# Mutating a minibinder against a bacterial N-acetyltransferase domain-containing protein

Target sequence: MIRRMEERDITPLAKLFLQGRRQTFHWVDPSLFHLDDFIEQTRGEEIWVAERGGTVCGFIAVWQPEHFVHHLYVASDWHGQGIGRALLEHGLADSPCKASLKVATRNTAAVAFYHRLGWQHGNETGYCEITGPWCKLCRE

Starting binder sequence: MRLVKRYTRRVKRAYREARSSGDERRAREAARAAFAEMARAAGRVLERNRDVRRYVGRELRRSVPDDLVNAFLHQFRDPQ

Here is the predicted structure of the unmutated complex.
Amino acid sequence: MIRRMEERDITPLAKLFLQGRRQTFHWVDPSLFHLDDFIEQTRGEEIWVAERGGTVCGFIAVWQPEHFVHHLYVASDWHGQGIGRALLEHGLADSPCKASLKVATRNTAAVAFYHRLGWQHGNETGYCEITGPWCKLCRE
Amino acid sequence: MRLVKRYTRRVKRAYREARSSGDERRAREAARAAFAEMARAAGRVLERNRDVRRYVGRELRRSVPDDLVNAFLHQFRDPQ
């Protein structure tokens, strides 16, 4: 089940986000990721939640003015079940084309996931102090 | 950091001065123009430094509407 975030979701999503970033960015000192990052990183963004049997399994955060997928995380126990794709479909329903995101170049699992869904590299690149170099992916 | 503080003050001033004339639309336009200058001047610092972005966000929200601050800072968000 995919639904809009509710206030009761903030605590489990903050934990899911912290765990997810520490696991994903294994080359980064895990103490650089904090529980309050969820609220701060998603400020002003639209959030959809994946839920199974009352348990929060994942979320997508989208900056809707630019159709930008800021974060997409699925708890590791729930990987491989199409939840990430479903979250993308819900999060980008209002703009099924011309969406974009930034992904750390060392986050190869995420790059592969988005490539399988038809996302392509754009021209923009940059550098994050914490996670290193990143590139932009686009879906037209 | 002095560059970031300077432009933060410029954005706040631009919004406040235009708002004092009673026209919210013009105040938002003035803020957007000042934000564009800040992005050109300090964008690399903002993109690279989370703590700087946090500082800027806190200071701006004291004077500038949240939606404008969010739109500005969104340019420098962390990757997946």
């Amino acid at each position: 089940m995919i639904r809009r975030m509710e206030e009761r979701d903030i605590t489990p999503l903050a934990k899911l986000f912290l765990q997810g970033r520490r696991q994903t960015f294994h080359w980064v000192d895990p103490s650089l990721f904090h529980l309050d990052d969820f609220i701060e990183q998603t400020r002003g963004e639209e959030i959809w939640v994946a839920e199974r049997g009352g348990t929060v399994c994942g979320f997508i955060a989208v900056w809707q003015p630019e159709h930008f997928v800021h974060h997409l995380y699925v708890a590791s126990d729930w990987h491989g079940q199409g939840i990430g794709r479903a979250l993308l479909e819900h999060g980008l329903a209002d703009s099924p084309c011309k969406a974009s995101l930034k992904v750390a170049t060392r986050n190869t699992a995420a790059v592969a996931f988005y490539h399988r869904l038809g996302w392509q590299h754009g021209n923009e690149t940059g550098y994050c102090e914490i996670t290193g170099p990143w590139c932009k992916l686009c879906r037209e | 950091m002095r560059l970031v503080k300077r432009y933060t003050r410029r954005v706040k001033r631009a919004y406040r001065e235009a708002r004092s004339s009673g026209d919210e639309r013009r105040a938002r336009e003035a803020a957007r123009a000042a934000f564009a200058e800040m992005a050109r001047a300090a964008g690399r610092v903002l993109e690279r430094n989370r703590d700087v972005r946090r500082y800027v966000g806190r200071e701006l929200r004291r004077s500038v509407p949240d939606d404008l601050v969010n739109a500005f800072l969104h340019q420098f968000r962390d990757p997946q």

All structures and binding outcomes here are computed predictions, with none measured experimentally.

## 1. E47K

Binder E47, in helix 2, only grazes target G126, Y127 and W134. Statement: E47K would impair recognition of the target. True?

Prediction: Not true; recognition should stay about the same. K47 finds no lasting partner, suggesting that charge here matters little in this pose. The starting design remains the running best.

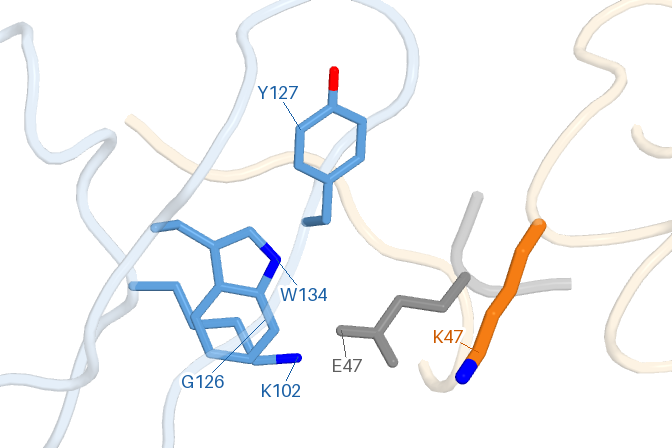
E47K near target G126, Y127 and W134, with the old side chain gray, the new one orange and target residues blue. Dashes in these pictures mark polar contacts in a single prediction; the discussion ignores those that don't recur across predictions.

## 2. E47P+Q80I

Binder E47 is peripheral, but the terminal Q80 packs against target H70, H71 and Y114 and hydrogen-bonds to Y114 and the V69 backbone. Would E47P+Q80I hurt how this binder sticks?

Prediction: Yes, it is expected to hurt. No reliable pose emerges. Proline may disturb helix 2, and isoleucine cannot form side-chain hydrogen bonds, so either could be responsible.

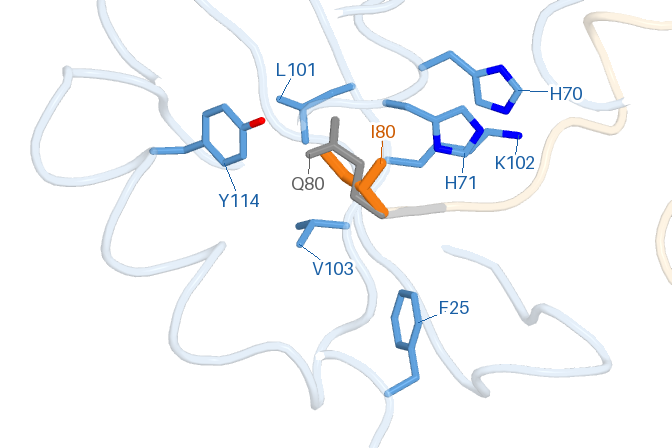
Q80I with target H70, H71 and Y114.

## 3. R48M+Q80H

Binder R48, in helix 2, rests against target Y127, while Q80 occupies the pocket by target Y114. In which direction does R48M+Q80H push binding?

Prediction: Downward. M48 merely brushes target E129. H80 still bonds to target Y114 and trades the V69 backbone for those of H70 and K102. With the pocket still engaged, the contacts offer no clear explanation.

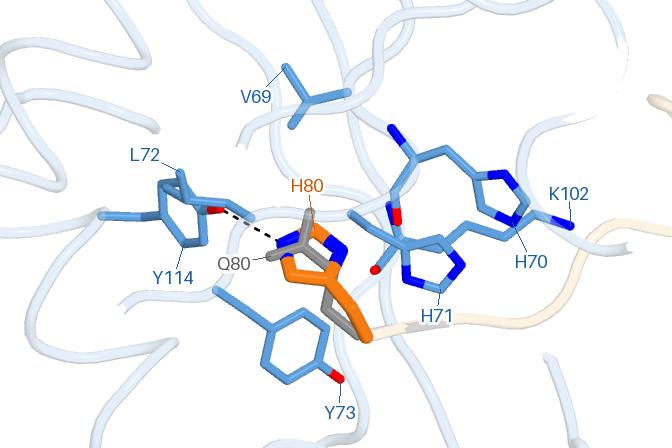
Q80H among target V69, H70, K102 and Y114.

## 4. D78N

In the binder's tail, D78 forms a salt bridge with target R21 and both packs against and hydrogen-bonds to Q41. With D78N, does the binder become less sticky?

Prediction: Yes, less sticky in the model. N78 keeps the bond to target Q41 but loses the packing and the R21 bridge. Giving up R21 with nothing in return probably explains the drop.

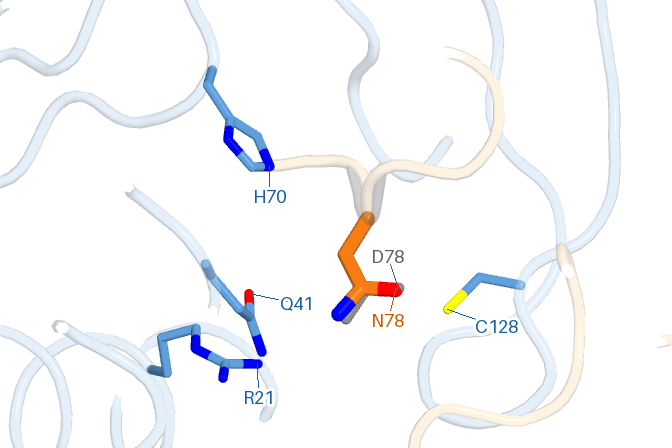
D78N beside target R21, Q41 and H70.

## 5. N70T+H74L

Binder N70 and H74, in helix 4, both lie against target W63. Statement: N70T+H74L would impair recognition. True?

Prediction: True, modelled recognition is impaired. L74 still meets target W63, but T70 leaves it and only skims R43. Reduced coverage of the tryptophan is a plausible cause, though neither mutation is tested alone.

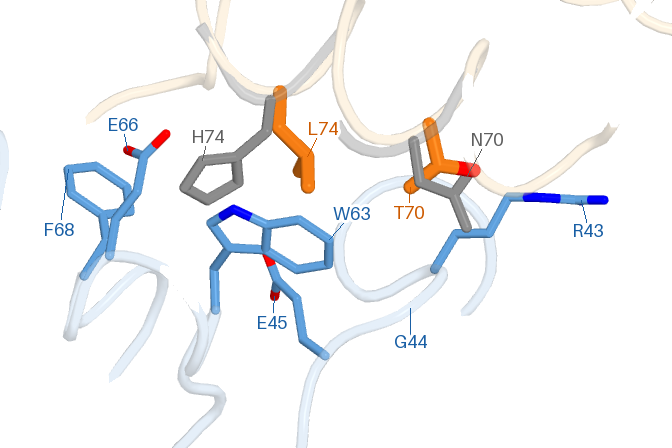
N70T+H74L near target R43, W63 and F68.

## 6. D78L+Q80Y

Binder D78 holds target R21 and Q41, while Q80 pairs its backbone with target K102 and A104. Would D78L+Q80Y hurt the binder's grip?

Prediction: Yes, it should hurt. The tail shifts, placing L78 against target C128 and Y80 against target F33, C128, I130 and T131. This new packing apparently cannot repay the lost polar bonds.

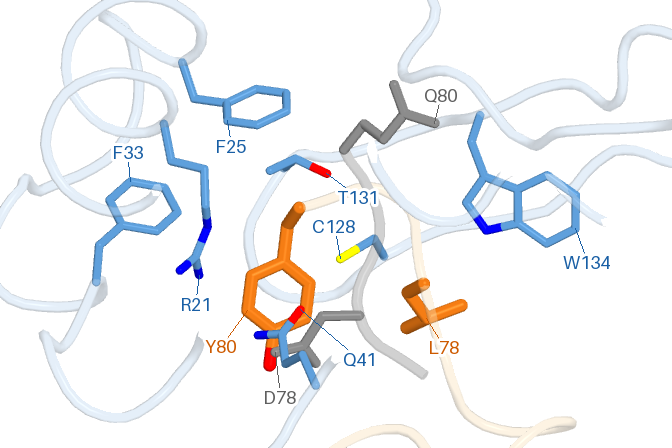
D78L+Q80Y with target R21, F33, C128 and T131, the old binder overlaid on the new pose.

## 7. R54K+R77K

Binder R54, in helix 3, forms salt bridges with target D36, D37 and E40. R77, in the tail, pairs with target E66 and leans on F68 and H70. In which direction does R54K+R77K push binding?

Prediction: Upward, making this mutant the running best. K54 retains the target D36 bridge and E40 packing. K77 leaves target E66 to bond with the E40 backbone and lie along Q41 and H70. The slimmer lysines may fit better while preserving charge, but their contributions cannot be separated.

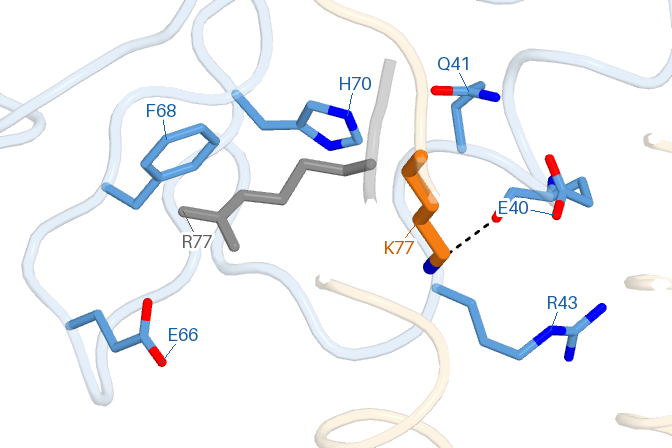
R77K with target E40, Q41, E66 and H70.

## 8. S63T+D78T

Binder S63, in helix 3, has no stable target contact, while D78 engages target R21, Q41 and H70. With S63T+D78T, does the binder become less sticky?

Prediction: No, it should become stickier, and both mutations join the running best. T63 remains unengaged. T78 hydrogen-bonds to target R21 and Q41 and adds packing against C128 and I130. Threonine's hydroxyl and methyl seem suited to this partly polar, partly hydrophobic site, although T63 could contribute indirectly.

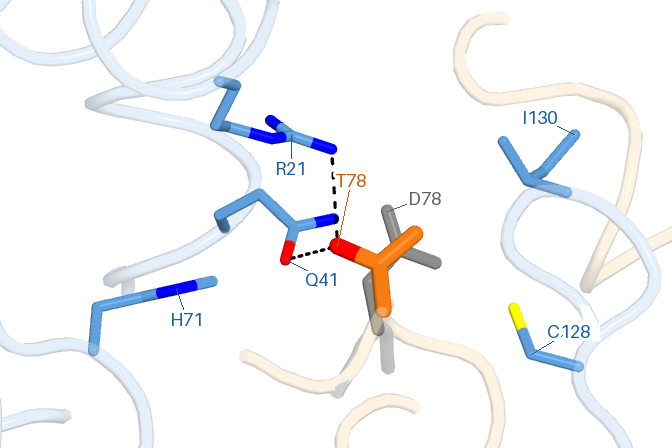
D78T among target R21, Q41, C128 and I130.

## 9. K54R+T78E

Binder K54 pairs with target D36, and T78 touches target R21, Q41, C128 and I130. Statement: K54R+T78E would impair recognition. True?

Prediction: True, recognition is expected to suffer. R54 only grazes target E40. E78 forms a salt bridge with target R21 but gives up C128 and I130. Losses at either position may outweigh the new charge pair.

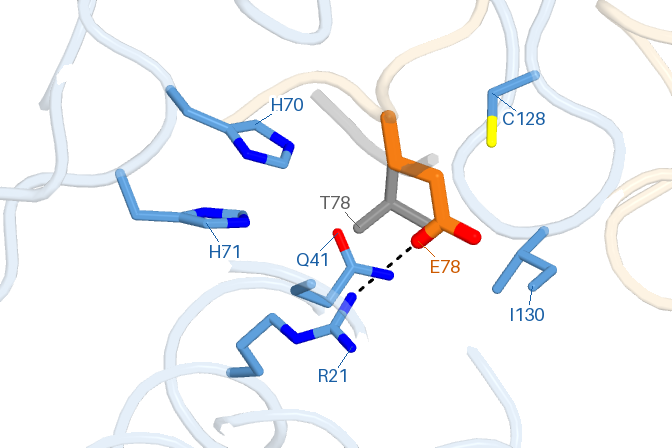
T78E with target R21, Q41, C128 and I130.

## 10. R50D+N70H

Binder R50, in helix 3, contacts target H34 and bridges to D36 and D37. Binder N70 rests on target W63. Would R50D+N70H hurt how the binder sticks?

Prediction: Yes, it is predicted to hurt badly. The complex has no dependable pose. Repulsion between the new aspartate and the target's acidic patch is a reasonable suspect, though the histidine may also cost something.

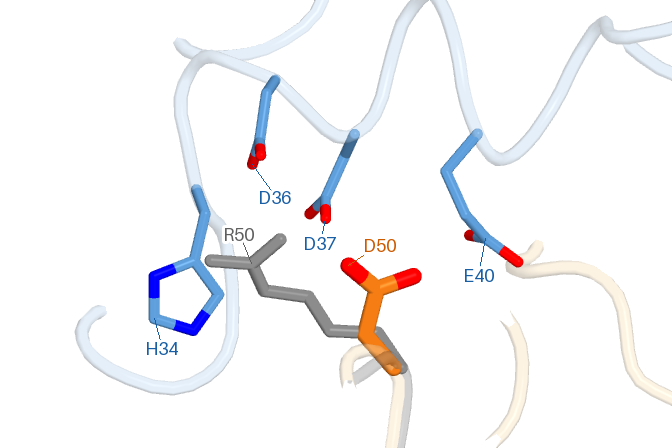
R50D near target H34, D36, D37 and E40, the mutant overlaid on the earlier design's pose.

## 11. E47K+N70S

In the running best, binder E47 now lies against target E129 and bonds to its backbone despite their like charges. Binder N70 touches target W63. In which direction does E47K+N70S push binding?

Prediction: Sharply downward. S70 keeps target W63, but K47 disengages and binder R44 loses its bridge to target E129. E47K was neutral in mutant 1, so it may matter only once these contacts exist; alternatively, the smaller serine is at fault.

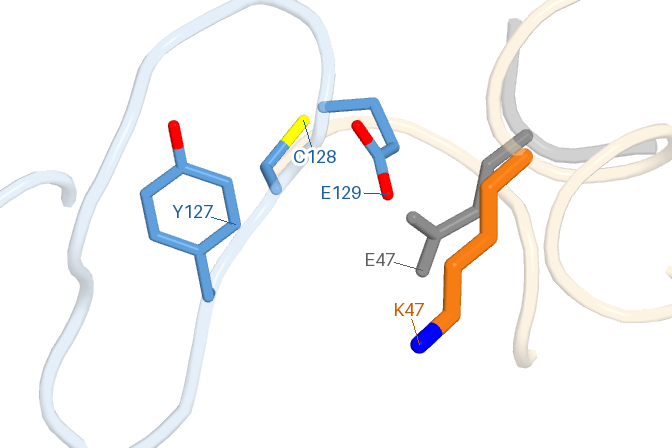
E47K beside target Y127, C128 and E129.

## 12. K77Y+Q80L

Binder K77 lies along target E40, Q41 and H70, and Q80 bonds to target V69 and Y114. With K77Y+Q80L, does the binder become less sticky?

Prediction: Yes, far less sticky in the model. Y77 keeps lysine's contacts. L80 fills the pocket and preserves the backbone pairing but loses both side-chain bonds, while binder T78 loses its bonds to target Q41. Hydrophobic filling appears a poor substitute for this polar network, though tyrosine may share the blame.

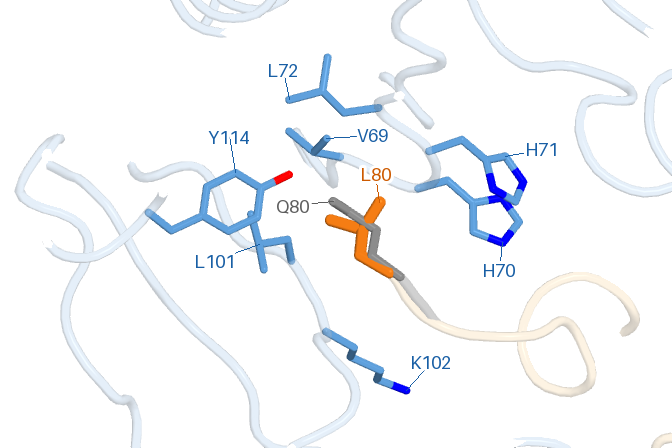
Q80L among target V69, L72, L101 and Y114.

## 13. H74I

Binder H74 sits against target W63 and F68. Statement: H74I would impair recognition. True?

Prediction: Not true; recognition should improve, and H74I enters the running best. I74 keeps both aromatic partners and also reaches target H70. A branched hydrophobic side chain probably fits this ring-lined surface more closely. Shape may matter too, since the leucine in mutant 5 packs only against target W63.

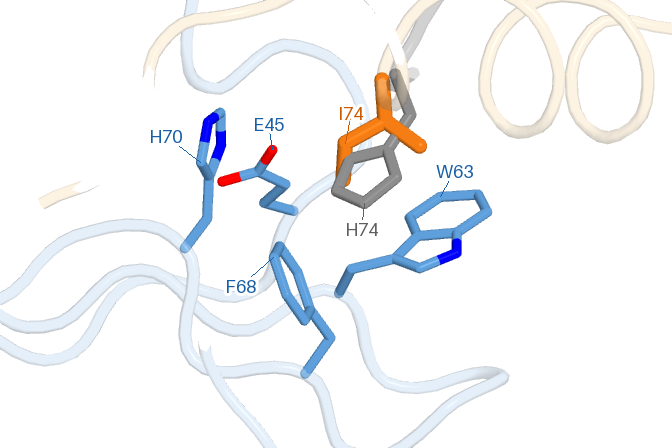
H74I with target W63, F68 and H70.

## 14. A71V

Binder A71, also in helix 4, scarcely reaches target W63. Would A71V hurt how the binder sticks?

Prediction: Yes, it is expected to hurt. V71 now packs against target W63, so the contacts alone do not explain the decline. Valine's lower preference for helices is one possibility.

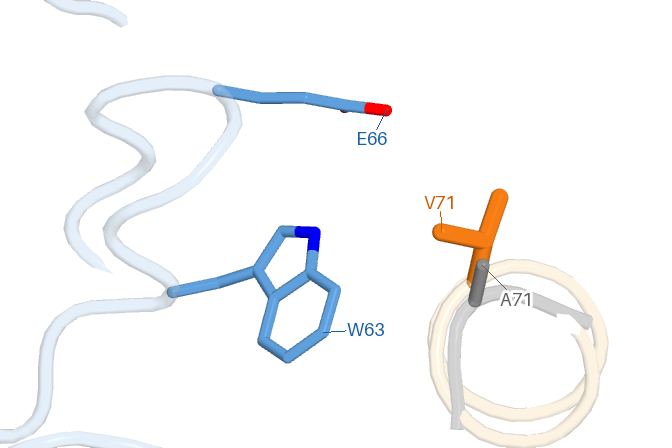
A71V near target W63 and E66.

## 15. N70H+Q80S

Binder N70 touches target W63, while Q80 reaches target V69, H70, H71, V103 and Y114. In which direction does N70H+Q80S push binding?

Prediction: Steeply downward. The new histidine keeps target W63 and bonds to E45, but binder I74 slips off W63. S80 retains only the backbone pairing with target K102 and A104. Serine is probably too short for the pocket, and disturbed helix 4 packing may add to the loss.

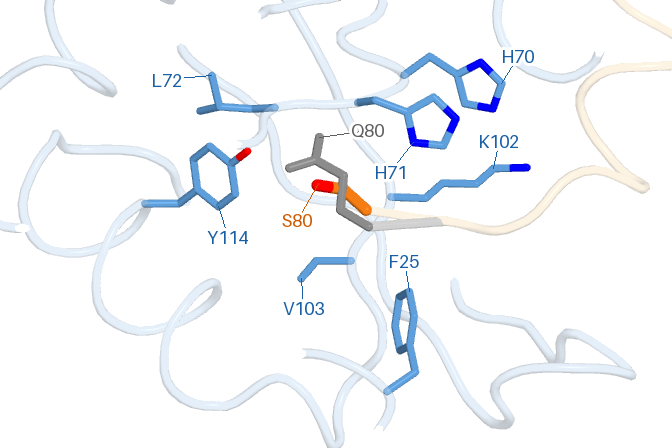
Q80S with target H70, H71, K102 and Y114.

## 16. K54E+R61A

In helix 3, binder K54 pairs with target D36 and touches E40, while R61 lies against the like-charged target R43. With K54E+R61A, does the binder become less sticky?

Prediction: Yes, it should be much less sticky. The pose shifts: E54 pairs with target R43, A61 has no lasting partner, and binder E47 loses its hold on target E129. The acidic patch plausibly repels E54, though losing arginine's packing may also count.

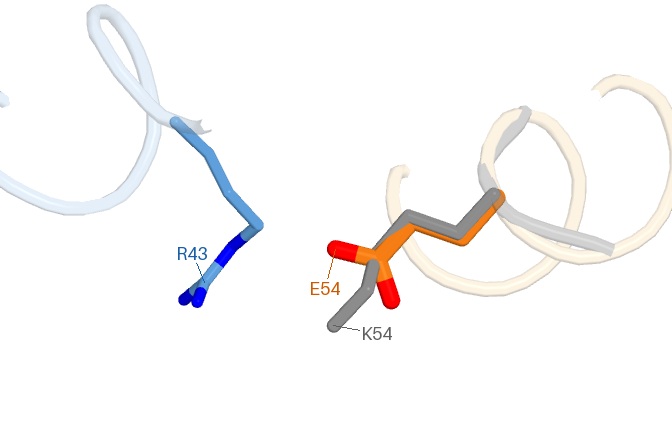
K54E with target R43, the old binder overlaid on the new pose.

## 17. I74H+T78R

Binder I74 covers target W63, F68 and H70, and T78 bonds to target R21 and Q41. Statement: I74H+T78R would impair recognition. True?

Prediction: True, modelled recognition is severely impaired. No trustworthy pose is found. I74H undoes an earlier gain, and T78R would put a bulky positive group beside target R21, probably compounding the damage.

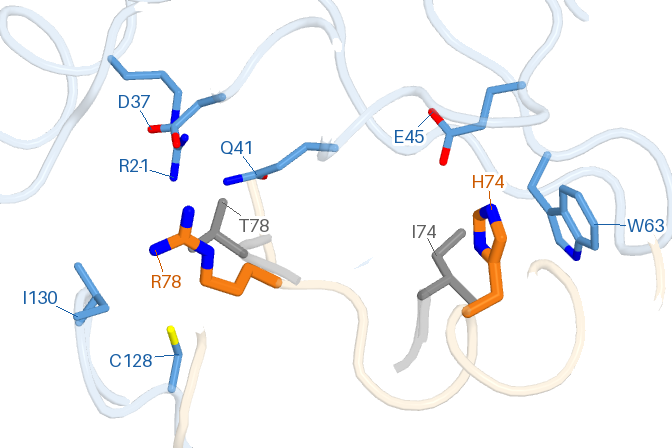
I74H+T78R with target R21, Q41, W63 and I130.

## 18. R53Y+K77L

Binder R53, in helix 3, forms a salt bridge with target E40, whose backbone accepts a hydrogen bond from binder K77. Would R53Y+K77L hurt the binder's grip?

Prediction: Yes, it should hurt greatly. The binder's placement is too uncertain to read contacts from. Removing both positive groups around target E40 may be the cause, with each one's share unknown.

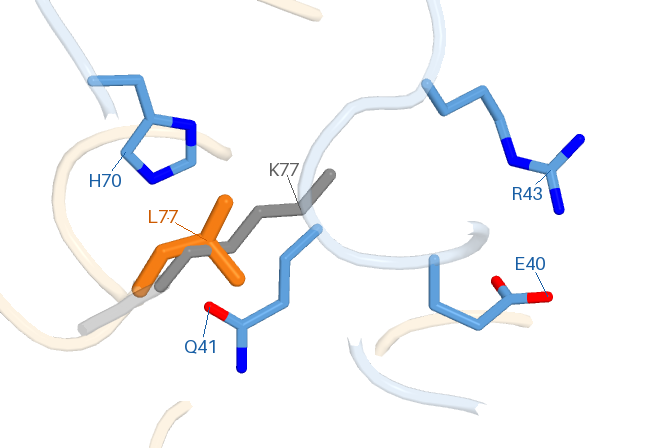
K77L near target E40, Q41 and H70.

## 19. T78E

Binder T78 hydrogen-bonds to target R21 and Q41 and nestles against I130 and T131. In which direction does T78E push binding?

Prediction: Downward. E78 bridges to target R21 and touches Q41 and C128, but loses the Q41 hydrogen bonds and the I130 and T131 packing. Consistent with mutant 9, glutamate seems too long here despite its complementary charge.

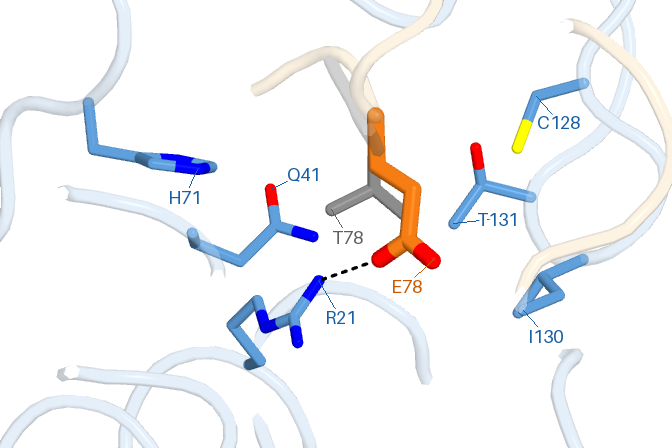
T78E among target R21, Q41, I130 and T131.

## The overall best design

Mutant 13 is the overall best, carrying R54K+S63T+H74I+R77K+D78T. It is predicted to bind far better than the starting design, with a confidently modelled interface.

Final sequence: MRLVKRYTRRVKRAYREARSSGDERRAREAARAAFAEMARAAGRVLERNRDVRKYVGRELRRTVPDDLVNAFLIQFKTPQ

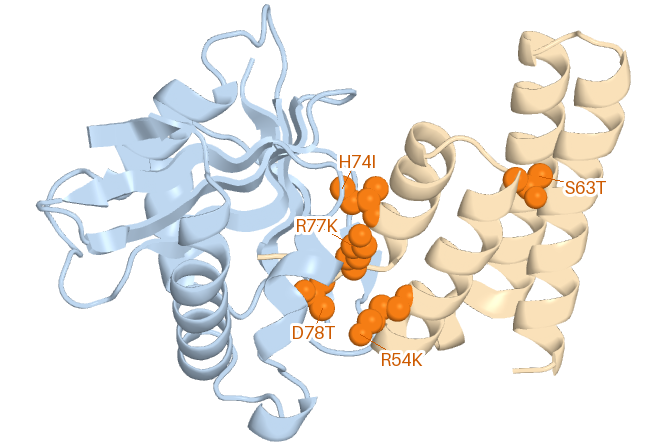
The whole final complex, with the target pale blue, the binder pale orange and side chains that differ from the start as orange spheres.

## What this target wants from a binder

The predictions favor a tail that combines hydrogen bonding with a close fit. Binder Q80 bonds to target Y114 and the backbones of V69, K102 and A104; every replacement fares worse, though always alongside a second mutation. Position 78 does best with a compact polar residue, threonine, that holds target R21 and Q41 while packing near I130. Binder K77 reaches the target E40 backbone, and P79, never mutated, rests against target V103 and W134.

On helix 4, the predictions favor isoleucine at 74 against target W63, F68 and H70, with asparagine kept at 70 and a small alanine at 71. On helix 3, they favor positive side chains at 50, 53 and 54, facing target D36, D37 and E40. On helix 2, binder R44, E47 and R48 gather around target E129.

The changes to avoid, by these predictions, are acidic residues facing the acidic patch, long charged side chains or loss of the target R21 contact at binder position 78, valine at 71, and replacements that sacrifice the hydrogen bonds of Q80.